Nanobody variants against a LytTR family transcriptional regulator

The target was a LytTR family transcriptional regulator from Sphingobacteriaceae, possibly a single domain of the full protein. The binder was a 116-residue nanobody, numbered sequentially along its chain rather than by an antibody scheme. Nothing was measured at the bench: all structures and outcomes were computed.

Target sequence: MQQLILNSKHVLVFEPSGSKIRIVVLEEGIESVCRKETLKNLKRFLTSKETKIFKGRLQLHKVNDAVEIIVKDKPIAIISTASLEKILNNLQ

Starting nanobody: EVQLVESGGGLVQAGGSLRLSCAASGSNFIILLAGWYRQAPGKQRVVVASITRGGTASYSNSVKGRFTISRDNAKNTVYLQMNSLKPEDTAVYYCWLRISARKSYWGQGTQVTVSS

A model of the two together, with the target as the first chain:
């Protein structure tokens, strides 16, 4: 399990879920949205030409060297690609 | 059922230190993620620090370098060491625990007051 405080209201959590990782955004300690994805696909997103991953209530958008976190169509935080890569490397 | 008991709050002068404790009791649970939140008068409850079962901590920018979250898994207790306290740290501090993907608990809160 890995986690990152995004801002005053939100915590990003990466937790094991079988063969996948459960990506969760907590809002004031309560799960707001989640998405399951493989660690392989998450890492591939960071290095690929694709600028967006996931469709629906949780989305990640690459903008320059950063990843914007979109919850229910609202950008709530931006984290560096390096920070996300470090988190993903610590999940293995 | 899990019960949380917070302690260690109080009145302290600016520049001082306090240590908050959150003891969790109950049957057959594991703390997957723990955190401290705070709520100043008239403001929303905000996250201050969090820690994973493995001991990886994260902090809000406002407390980074001054506050340290830790946990004792054997005692099911979570701590917040608060150093270099400022008047803007004045708030009710809440312990929060996540024990499964879908189950979490809040403490009742402990008042921290930092006088200038």
């Amino acid at each position: 399990m890995q986690q990152l405080i995004l801002n005053s209201k939100h915590v990003l959590v990466f937790e094991p879920s079988g063969s996948k990782i459960r990506i969760v955004v907590l809002e004031e300690g309560i799960e707001s949205v989640c998405r399951k994805e493989t660690l392989k696909n998450l890492k591939r997103f960071l290095t690929s030409k694709e600028t967006k991953i996931f469709k629906g209530r949780l989305q990640l958008h690459k903008v320059n060297d950063a990843v914007e976190i979109i919850v229910k169509d609202k950008p709530i935080a931006i984290i560096s690609t390096a920070s996300l890569e470090k988190i993903l490397n610590n999940l293995q | 059922e899990v019960q949380l008991v917070e302690s260690g709050g109080g009145l302290v002068q600016a520049g001082g230190s306090l240590r908050l404790s959150c003891a969790a009791s109950g049957s057959n649970f594991i703390i997957l993620l723990a955190g401290w939140y705070r709520q100043a008068p008239g403001k929303q409850r905000v996250v201050v620090a969090s820690i994973t079962r493995g001991g990886t901590a994260s902090y809000s920018n406002s407390v980074k370098g001054r506050f340290t979250i830790s946990r004792d898994n054997a005692k099911n207790t979570v701590y917040l060491q608060m150093n270099s306290l400022k008047p803007e740290d004045t708030a009710v501090y809440y312990c929060w625990l996540r024990i499964s993907a879908r189950k979490s608990y809040w403490g009742q809160g402990t008042q921290v007051t930092v006088s200038s």

The site lay mainly on the target's strands, taking in the segment from Met1 to Ile5, a loop bearing Ser8 and Lys9, nonpolar Val11, Val13, Val24 and Leu26, charged Glu15, Arg22 and Glu31, and a loop bearing Glu28 and Gly29. The nanobody's CDR2 lay along the N-terminal segment, its framework met both loops, and its CDR3 reached Leu26 and the charged group. Each variant was made from, and compared with, the best design so far, called the template.

1. The predicted consequence of isoleucine in place of the binder's Thr56 was weakened binding. This CDR2 threonine had hydrogen-bonded through its backbone to the target's Gln3. Isoleucine keeps that backbone but lacks the hydroxyl, so a polar side chain may suit the position better. The variant could not be placed on the target with confidence.

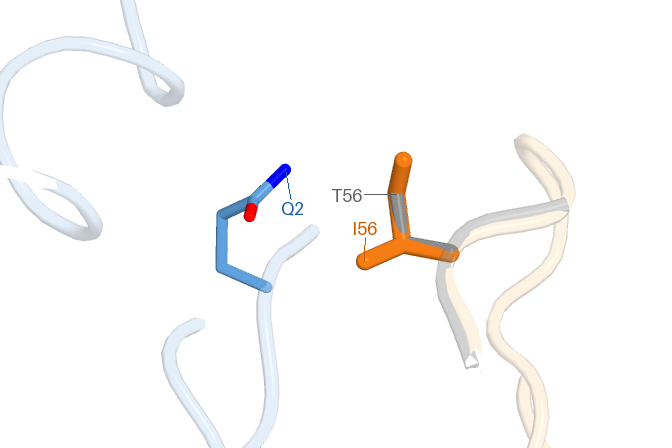
Isoleucine in place of Thr56 near the target's Gln2, laid onto the template's pose, with the old side chain gray, the new one orange and target residues blue. Throughout, dashed lines are the polar contacts of just the one model drawn; the discussion ignores those that don't recur across predictions.

2. Proline in place of the binder's Ala101 was computed to be unfavorable for binding. The alanine, in CDR3, had only grazed the target's Glu15, Arg22 and Glu31, yet the variant had no reliable pose. Proline restricts the backbone and may have bent the loop out of register.

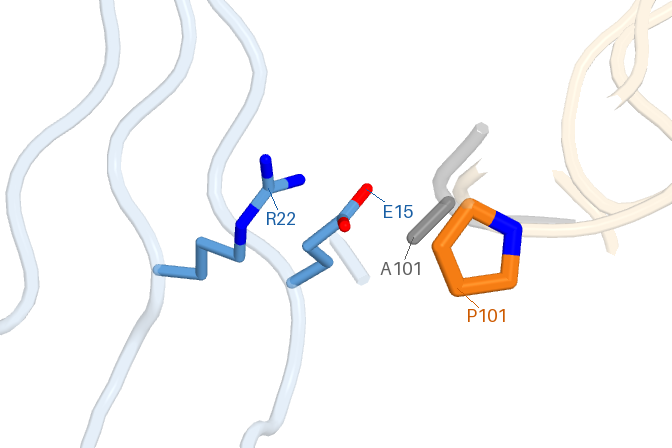
Proline in place of Ala101, laid onto the template's pose beside the target's Glu15 and Arg22.

3. All told, the variant with aspartate in place of Thr56, threonine in place of Ala57, glutamine in place of Arg98 and aspartate in place of Ser104 was predicted to bind more weakly. The binder's Arg98 had formed salt bridges with the target's Glu15 and Glu31, which glutamine cannot do. The added acids may also have been unwelcome at a site bearing several glutamates, but the pose was uncertain and no one substitution could be blamed.

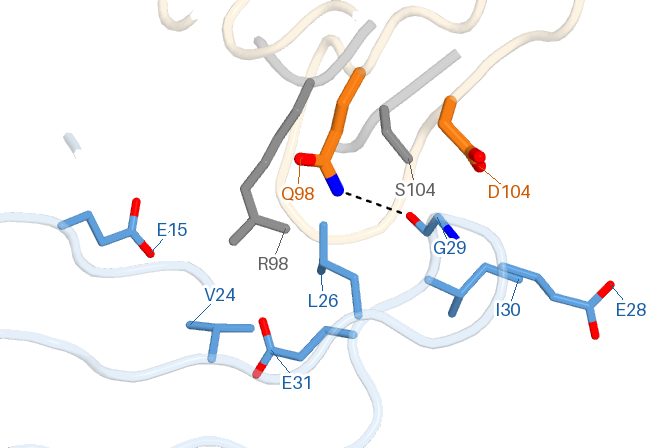
Glutamine in place of Arg98 and aspartate in place of Ser104, with target residues including Glu15, Gly29 and Glu31.

4. The variant with glutamate in place of Trp96 was modelled as a worse binder than the template. This CDR3 tryptophan had rested against the target's Leu26 and Gly29 and hydrogen-bonded to the Gly29 backbone. No dependable pose emerged, plausibly because a carboxylate can neither cover nonpolar surface nor donate a hydrogen bond as an indole does.

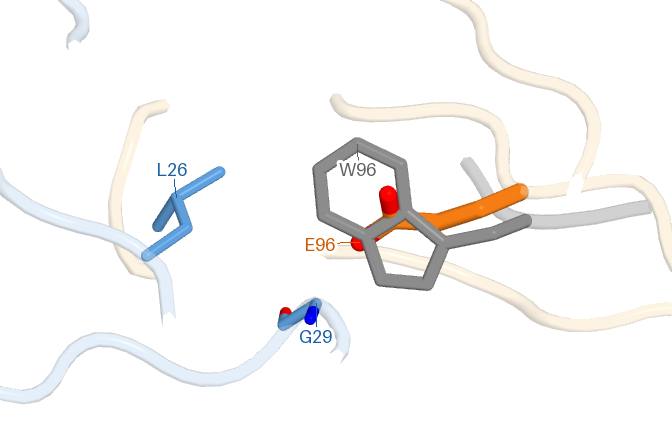
Glutamate in place of Trp96, with the target's Leu26 and Gly29.

5. Threonine in place of the binder's Ile30 weakened predicted binding. This CDR1 residue had made no lasting contact with the target, so the contacts did not explain the loss, or why the variant's placement became uncertain.

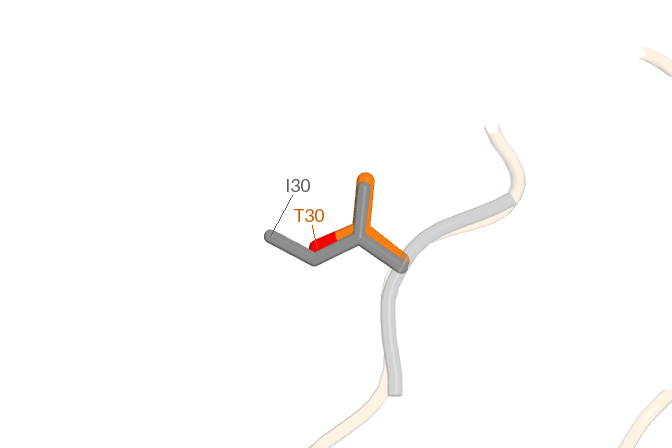
Threonine in place of Ile30, laid onto the template's pose, with no target residue close enough to draw.

6. Tryptophan in place of the binder's Tyr59 was unfavorable for modelled binding. The tyrosine had only brushed the target's Ile5, and the variant did not settle into a clear pose. The larger ring may have disturbed neighboring Ser58 of the binder, which hydrogen-bonded to the Ile5 backbone.

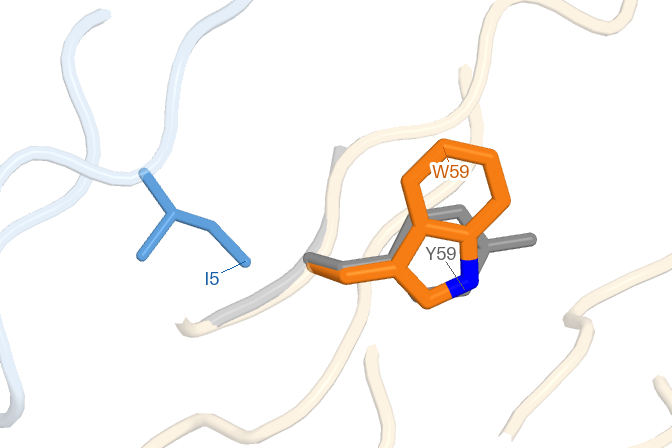
Tryptophan in place of Tyr59, laid onto the template's pose beside the target's Ile5.

7. Overall, the variant with leucine in place of Ser104 was expected to bind the target more weakly. The CDR3 serine had sat at the edge of contact with the target's Gly29. No trustworthy pose was found, but a bulky nonpolar group may fit poorly beside that loop's backbone.

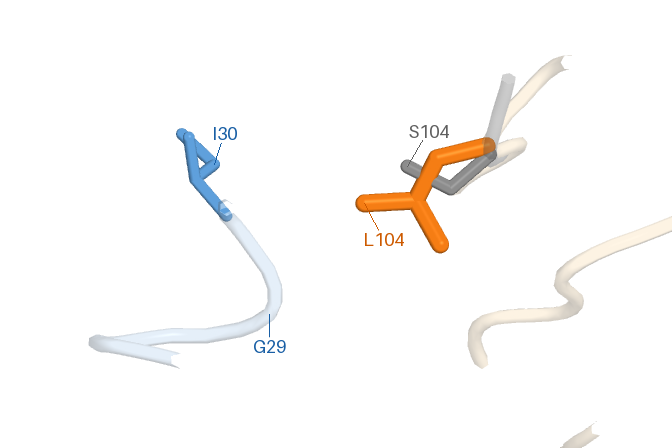
Leucine in place of Ser104, laid onto the template's pose beside the target's Gly29 and Ile30.

8. The variant with tryptophan in place of Arg98 was predicted to be a far better binder than the template. The arginine had paired with the target's Glu15 and Glu31, but had also sat near the like charge of its Arg22. Tryptophan instead lay against the target's Val13, Val24 and Leu26, and covering this nonpolar patch was probably worth more than the salt bridges. Elsewhere, the binder's Arg102 took up a salt bridge with Glu15 and leaned on Arg22, its Ser104 gained a hydrogen bond to the Gly29 backbone, and its Tyr37 lost its packing against Glu28. This variant became the template.

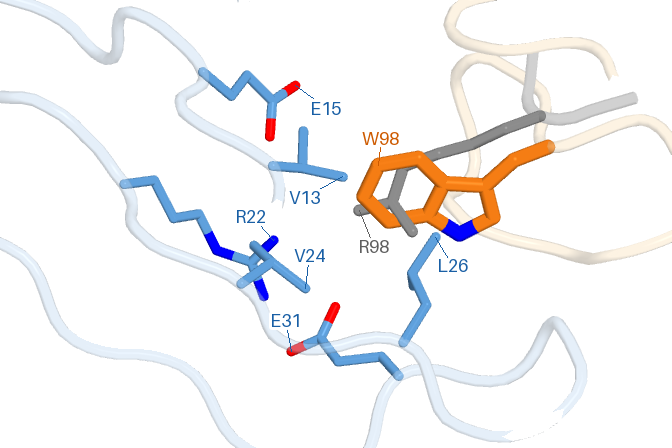
Tryptophan in place of Arg98, with the target's Val13, Glu15, Arg22, Val24, Leu26 and Glu31.

9. The computed consequence of leucine in place of Thr56, valine in place of Ala57, threonine in place of Ser58 and glycine in place of Ser104 was greatly weakened binding. The three CDR2 positions had lined the target's strand from Gln3 to Ile5, and all became bulkier. Glycine removed the hydroxyl available to the target's Gly29. With the pose unresolved, either crowding or the lost hydroxyl could have been responsible.

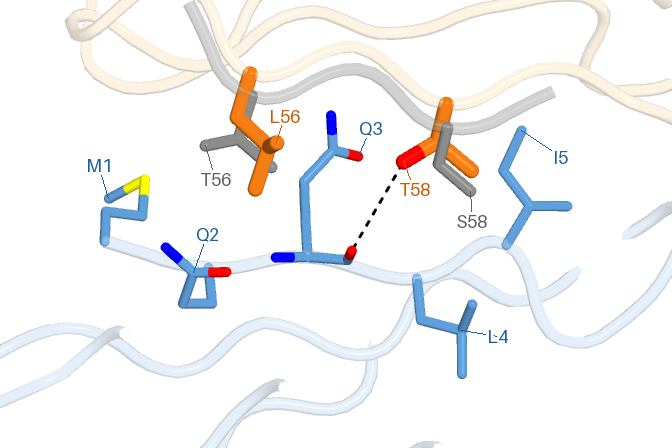
Threonine in place of Ser58 and leucine in place of Thr56, with the target's Met1 through Ile5.

10. Valine in place of the binder's Ile51 was favorable for predicted binding. Both residues made only marginal contact with the target's Gln3, so the contacts offered no explanation. The smaller side chain may have let CDR2 sit more comfortably. Val51 was carried forward.

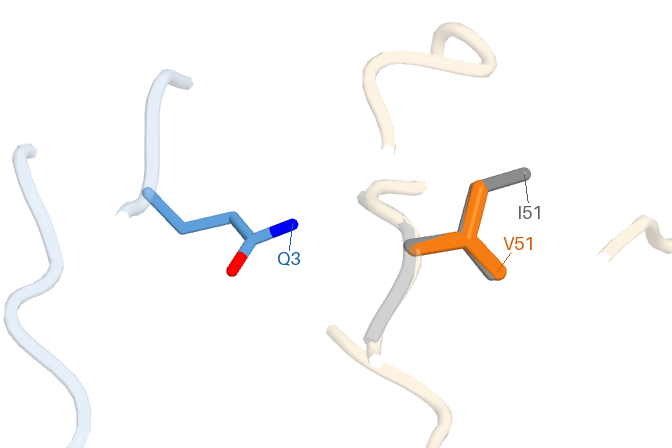
Valine in place of Ile51, with the target's Gln3.

11. On balance, the variant with aspartate in place of Thr52 was modelled to bind much more weakly. This CDR2 threonine had nestled against the target's Met1, Gln2 and Gln3, whereas aspartate kept only Gln3. New contacts from the binder's Val47 to Val11 and from its Ser50 to Ile5 did not compensate. A charged group lacking threonine's methyl probably suited this spot poorly.

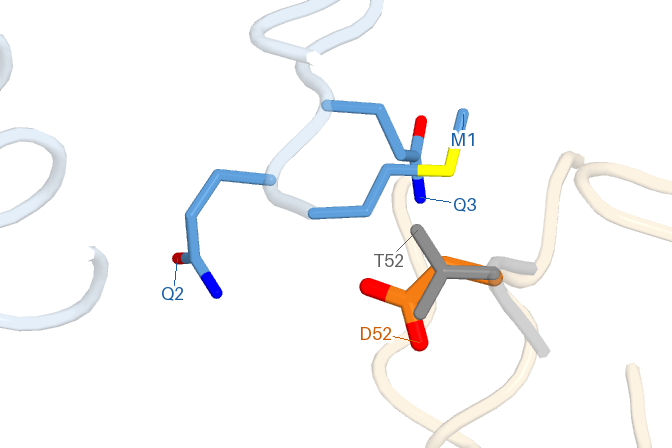
Aspartate in place of Thr52, with the target's Met1, Gln2 and Gln3.

12. The variant with tyrosine in place of Ile31, lysine in place of Arg53, glutamate in place of Thr56 and arginine in place of Ala101 was computed to be a better binder than the template. Glu56 kept the backbone hydrogen bond to the target's Gln3 and added another through its side chain. Arg101 just reached the target's Arg22 and Glu31, while positions 31 and 53 remained without stable contacts. The binder's Leu32 came to rest on Glu15, and its Arg102 lost both the Glu15 salt bridge and its proximity to Arg22. The extra hydrogen bond was a plausible contributor, though no substitution was isolated. All four entered the template.

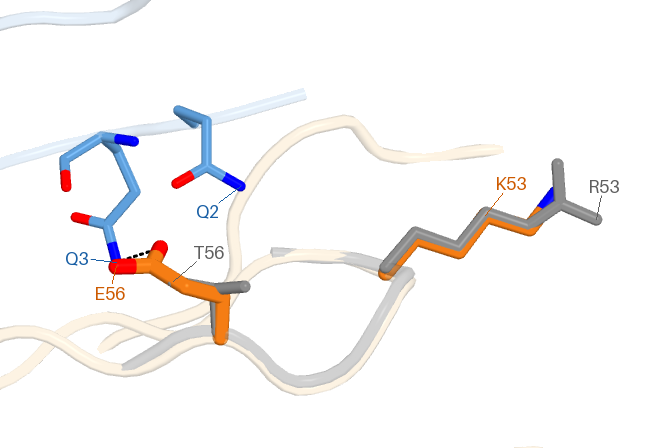
Glutamate in place of Thr56 and lysine in place of Arg53, with the target's Gln2 and Gln3.

13. Valine in place of Leu33, lysine in place of Ser50, glycine in place of Tyr59 and isoleucine in place of Trp98 together weakened predicted binding sharply. In the template, Leu33 had touched the target's Met1 and Gln3, Ser50 had hydrogen-bonded to Gln3, and Trp98 had covered the nonpolar patch. The variant had no credible pose. Shrinking two packing residues and lengthening the serine could each have contributed.

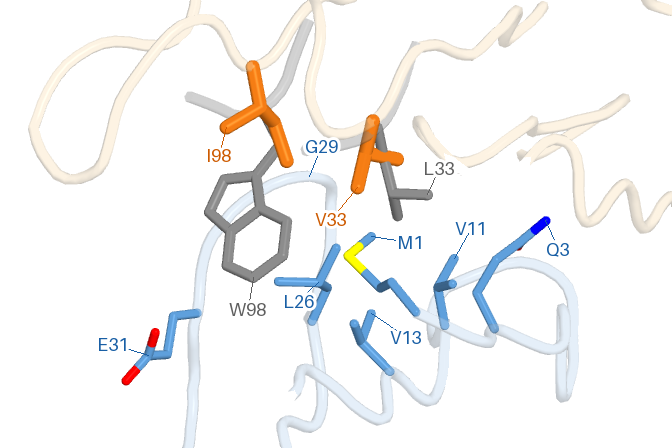
Isoleucine in place of Trp98 and valine in place of Leu33, laid onto the template's pose, with target residues including Met1, Gln3, Val13 and Leu26.

14. The combination of phenylalanine in place of Leu33, threonine in place of Ser58, phenylalanine in place of Trp96 and tyrosine in place of Ser104 was predicted to be highly unfavorable for binding. Phenylalanine lacks the ring NH that Trp96 could offer the target's Gly29. The other substitutions added bulk where the binder had met the target's Met1, Gln3, Leu4, Ile5 and Gly29. The binding mode became uncertain, and the effects could not be separated.

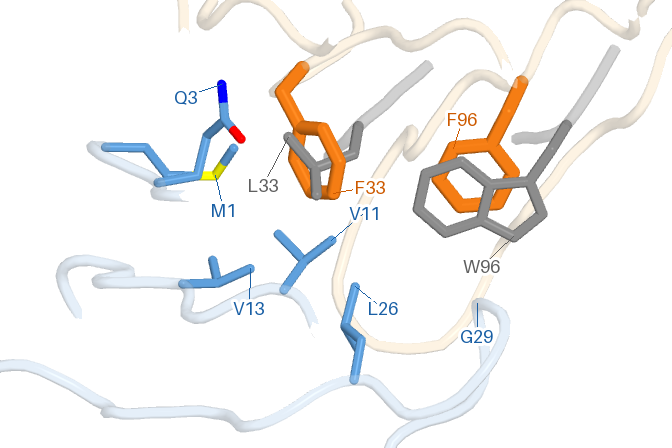
Phenylalanine in place of both Leu33 and Trp96, with target residues including Met1, Gln3, Leu26 and Gly29.

15. All told, the variant with asparagine in place of Ser50, isoleucine in place of Val51, arginine in place of Tyr59 and glycine in place of Ser104 was expected to bind far more weakly. Asn50 lost the serine's hydrogen bonds to the target's Gln3, and Gly104 lost the one to Gly29. The binder's Glu56 also gave up its backbone bond to Gln3, and its Ser58 no longer packed against Leu4, suggesting that CDR2 had loosened from the strand. Positions 51 and 59 stayed peripheral, although Ile51 undid the gain of variant 10.

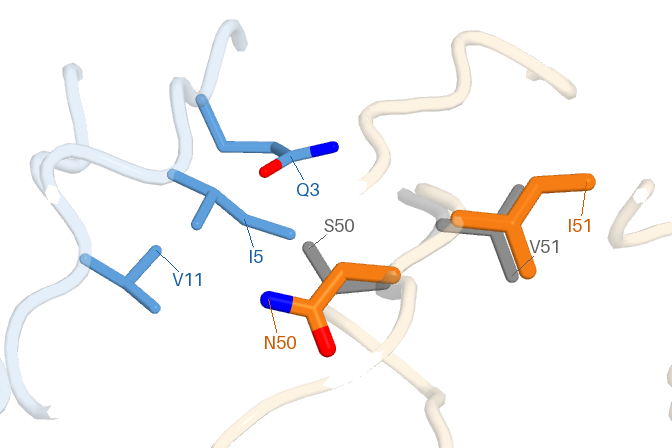
Asparagine in place of Ser50 and isoleucine in place of Val51, with the target's Gln3, Ile5 and Val11.

16. The variant with phenylalanine in place of Ser58 was modelled as a much worse binder than the template. The ring kept the contacts with the target's Leu4 and Ile5 and added Gln3, but the hydrogen bond to the Ile5 backbone disappeared. That bond, or the serine's small size, apparently mattered more than extra packing.

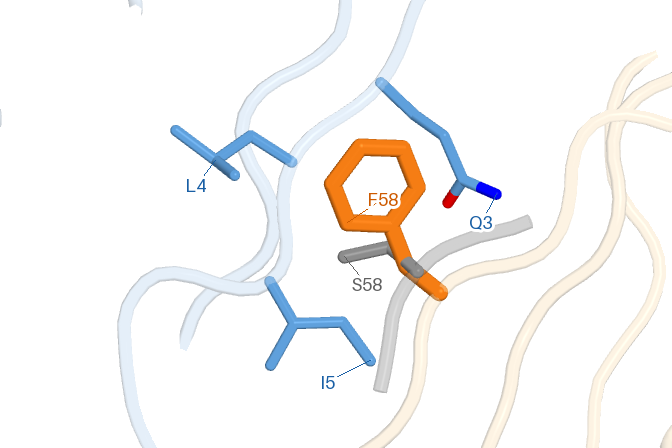
Phenylalanine in place of Ser58, with the target's Gln3, Leu4 and Ile5.

17. The predicted consequence of threonine in place of Arg101 was essentially preserved binding. The arginine's faint contacts with the target's Arg22 and Glu31 vanished. The binder's Arg102 regained its salt bridge with Glu15, but again sat near the like charge of Arg22, and these effects may have cancelled. The template kept Arg101.

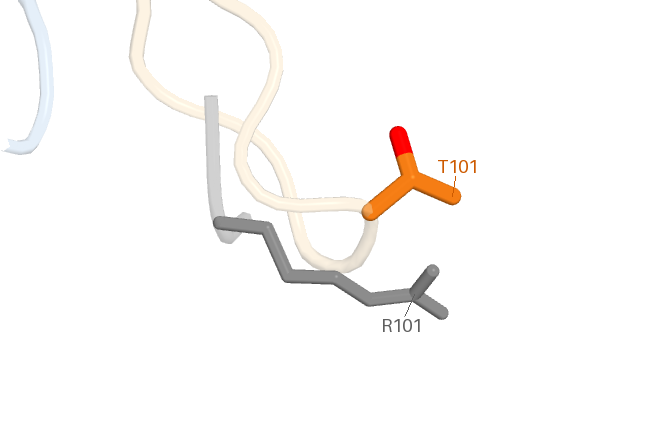
Threonine in place of Arg101, with the old binder laid onto the new pose and no target residue close enough to draw.

18. Aspartate in place of the binder's Ser50 was computed to be strongly unfavorable for binding. The serine had hydrogen-bonded to the target's Gln3 through both backbone and side chain, and the variant could not be positioned reliably. As with lysine and asparagine in variants 13 and 15, a larger side chain may not have fitted so close to the strand.

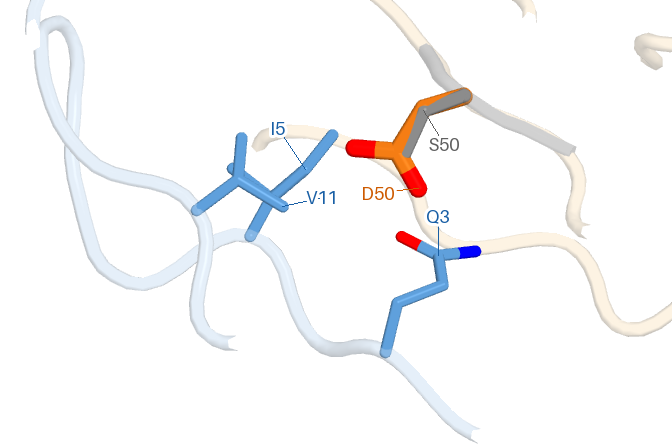
Aspartate in place of Ser50, laid onto the template's pose beside the target's Gln3, Ile5 and Val11.

The best design overall was variant 12, carrying Tyr31, Val51, Lys53, Glu56, Trp98 and Arg101. Its interface was modelled with confidence, and its predicted binding was far stronger than that of the starting nanobody.

Final nanobody: EVQLVESGGGLVQAGGSLRLSCAASGSNFIYLLAGWYRQAPGKQRVVVASVTKGGEASYSNSVKGRFTISRDNAKNTVYLQMNSLKPEDTAVYYCWLWISRRKSYWGQGTQVTVSS

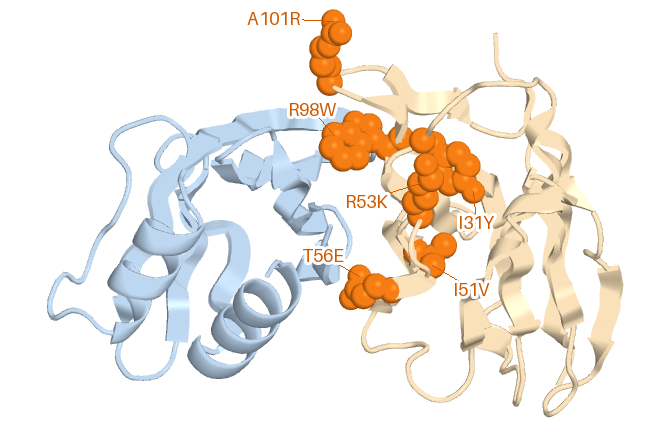
The final complex, with the target pale blue, the binder pale orange and the side chains that differ from the start as orange spheres.

For this target, the predictions favored two tryptophans in the binder's CDR3: Trp98 over the target's Val13, Val24 and Leu26, and Trp96 against Leu26 and the Gly29 backbone, with a small polar Ser104 alongside. Along the target's N-terminal strand, they favored small hydroxyl residues in CDR2, with Ser50 bonding to Gln3, Ser58 bonding to the Ile5 backbone and Thr52 packing against Met1 and Gln3. Valine was preferred at binder position 51, and glutamate at 56 fitted, although it was never tested alone.

The binder's Leu32 and Leu33 covered the target's Met1. Its framework residues Tyr37, Gln44, Val46 and Val47, which were never varied, met the target's Ile5, Ser8, Lys9 and Gly29. Salt bridges to the target's Glu15 and Glu31 appeared dispensable. The predictions argued against aspartate at binder positions 50 or 52, glutamate at 96, bulky nonpolar groups at 56, 58 or 104, and proline at 101, and against assuming that positions with little or no contact, such as 30 and 59, were free to change.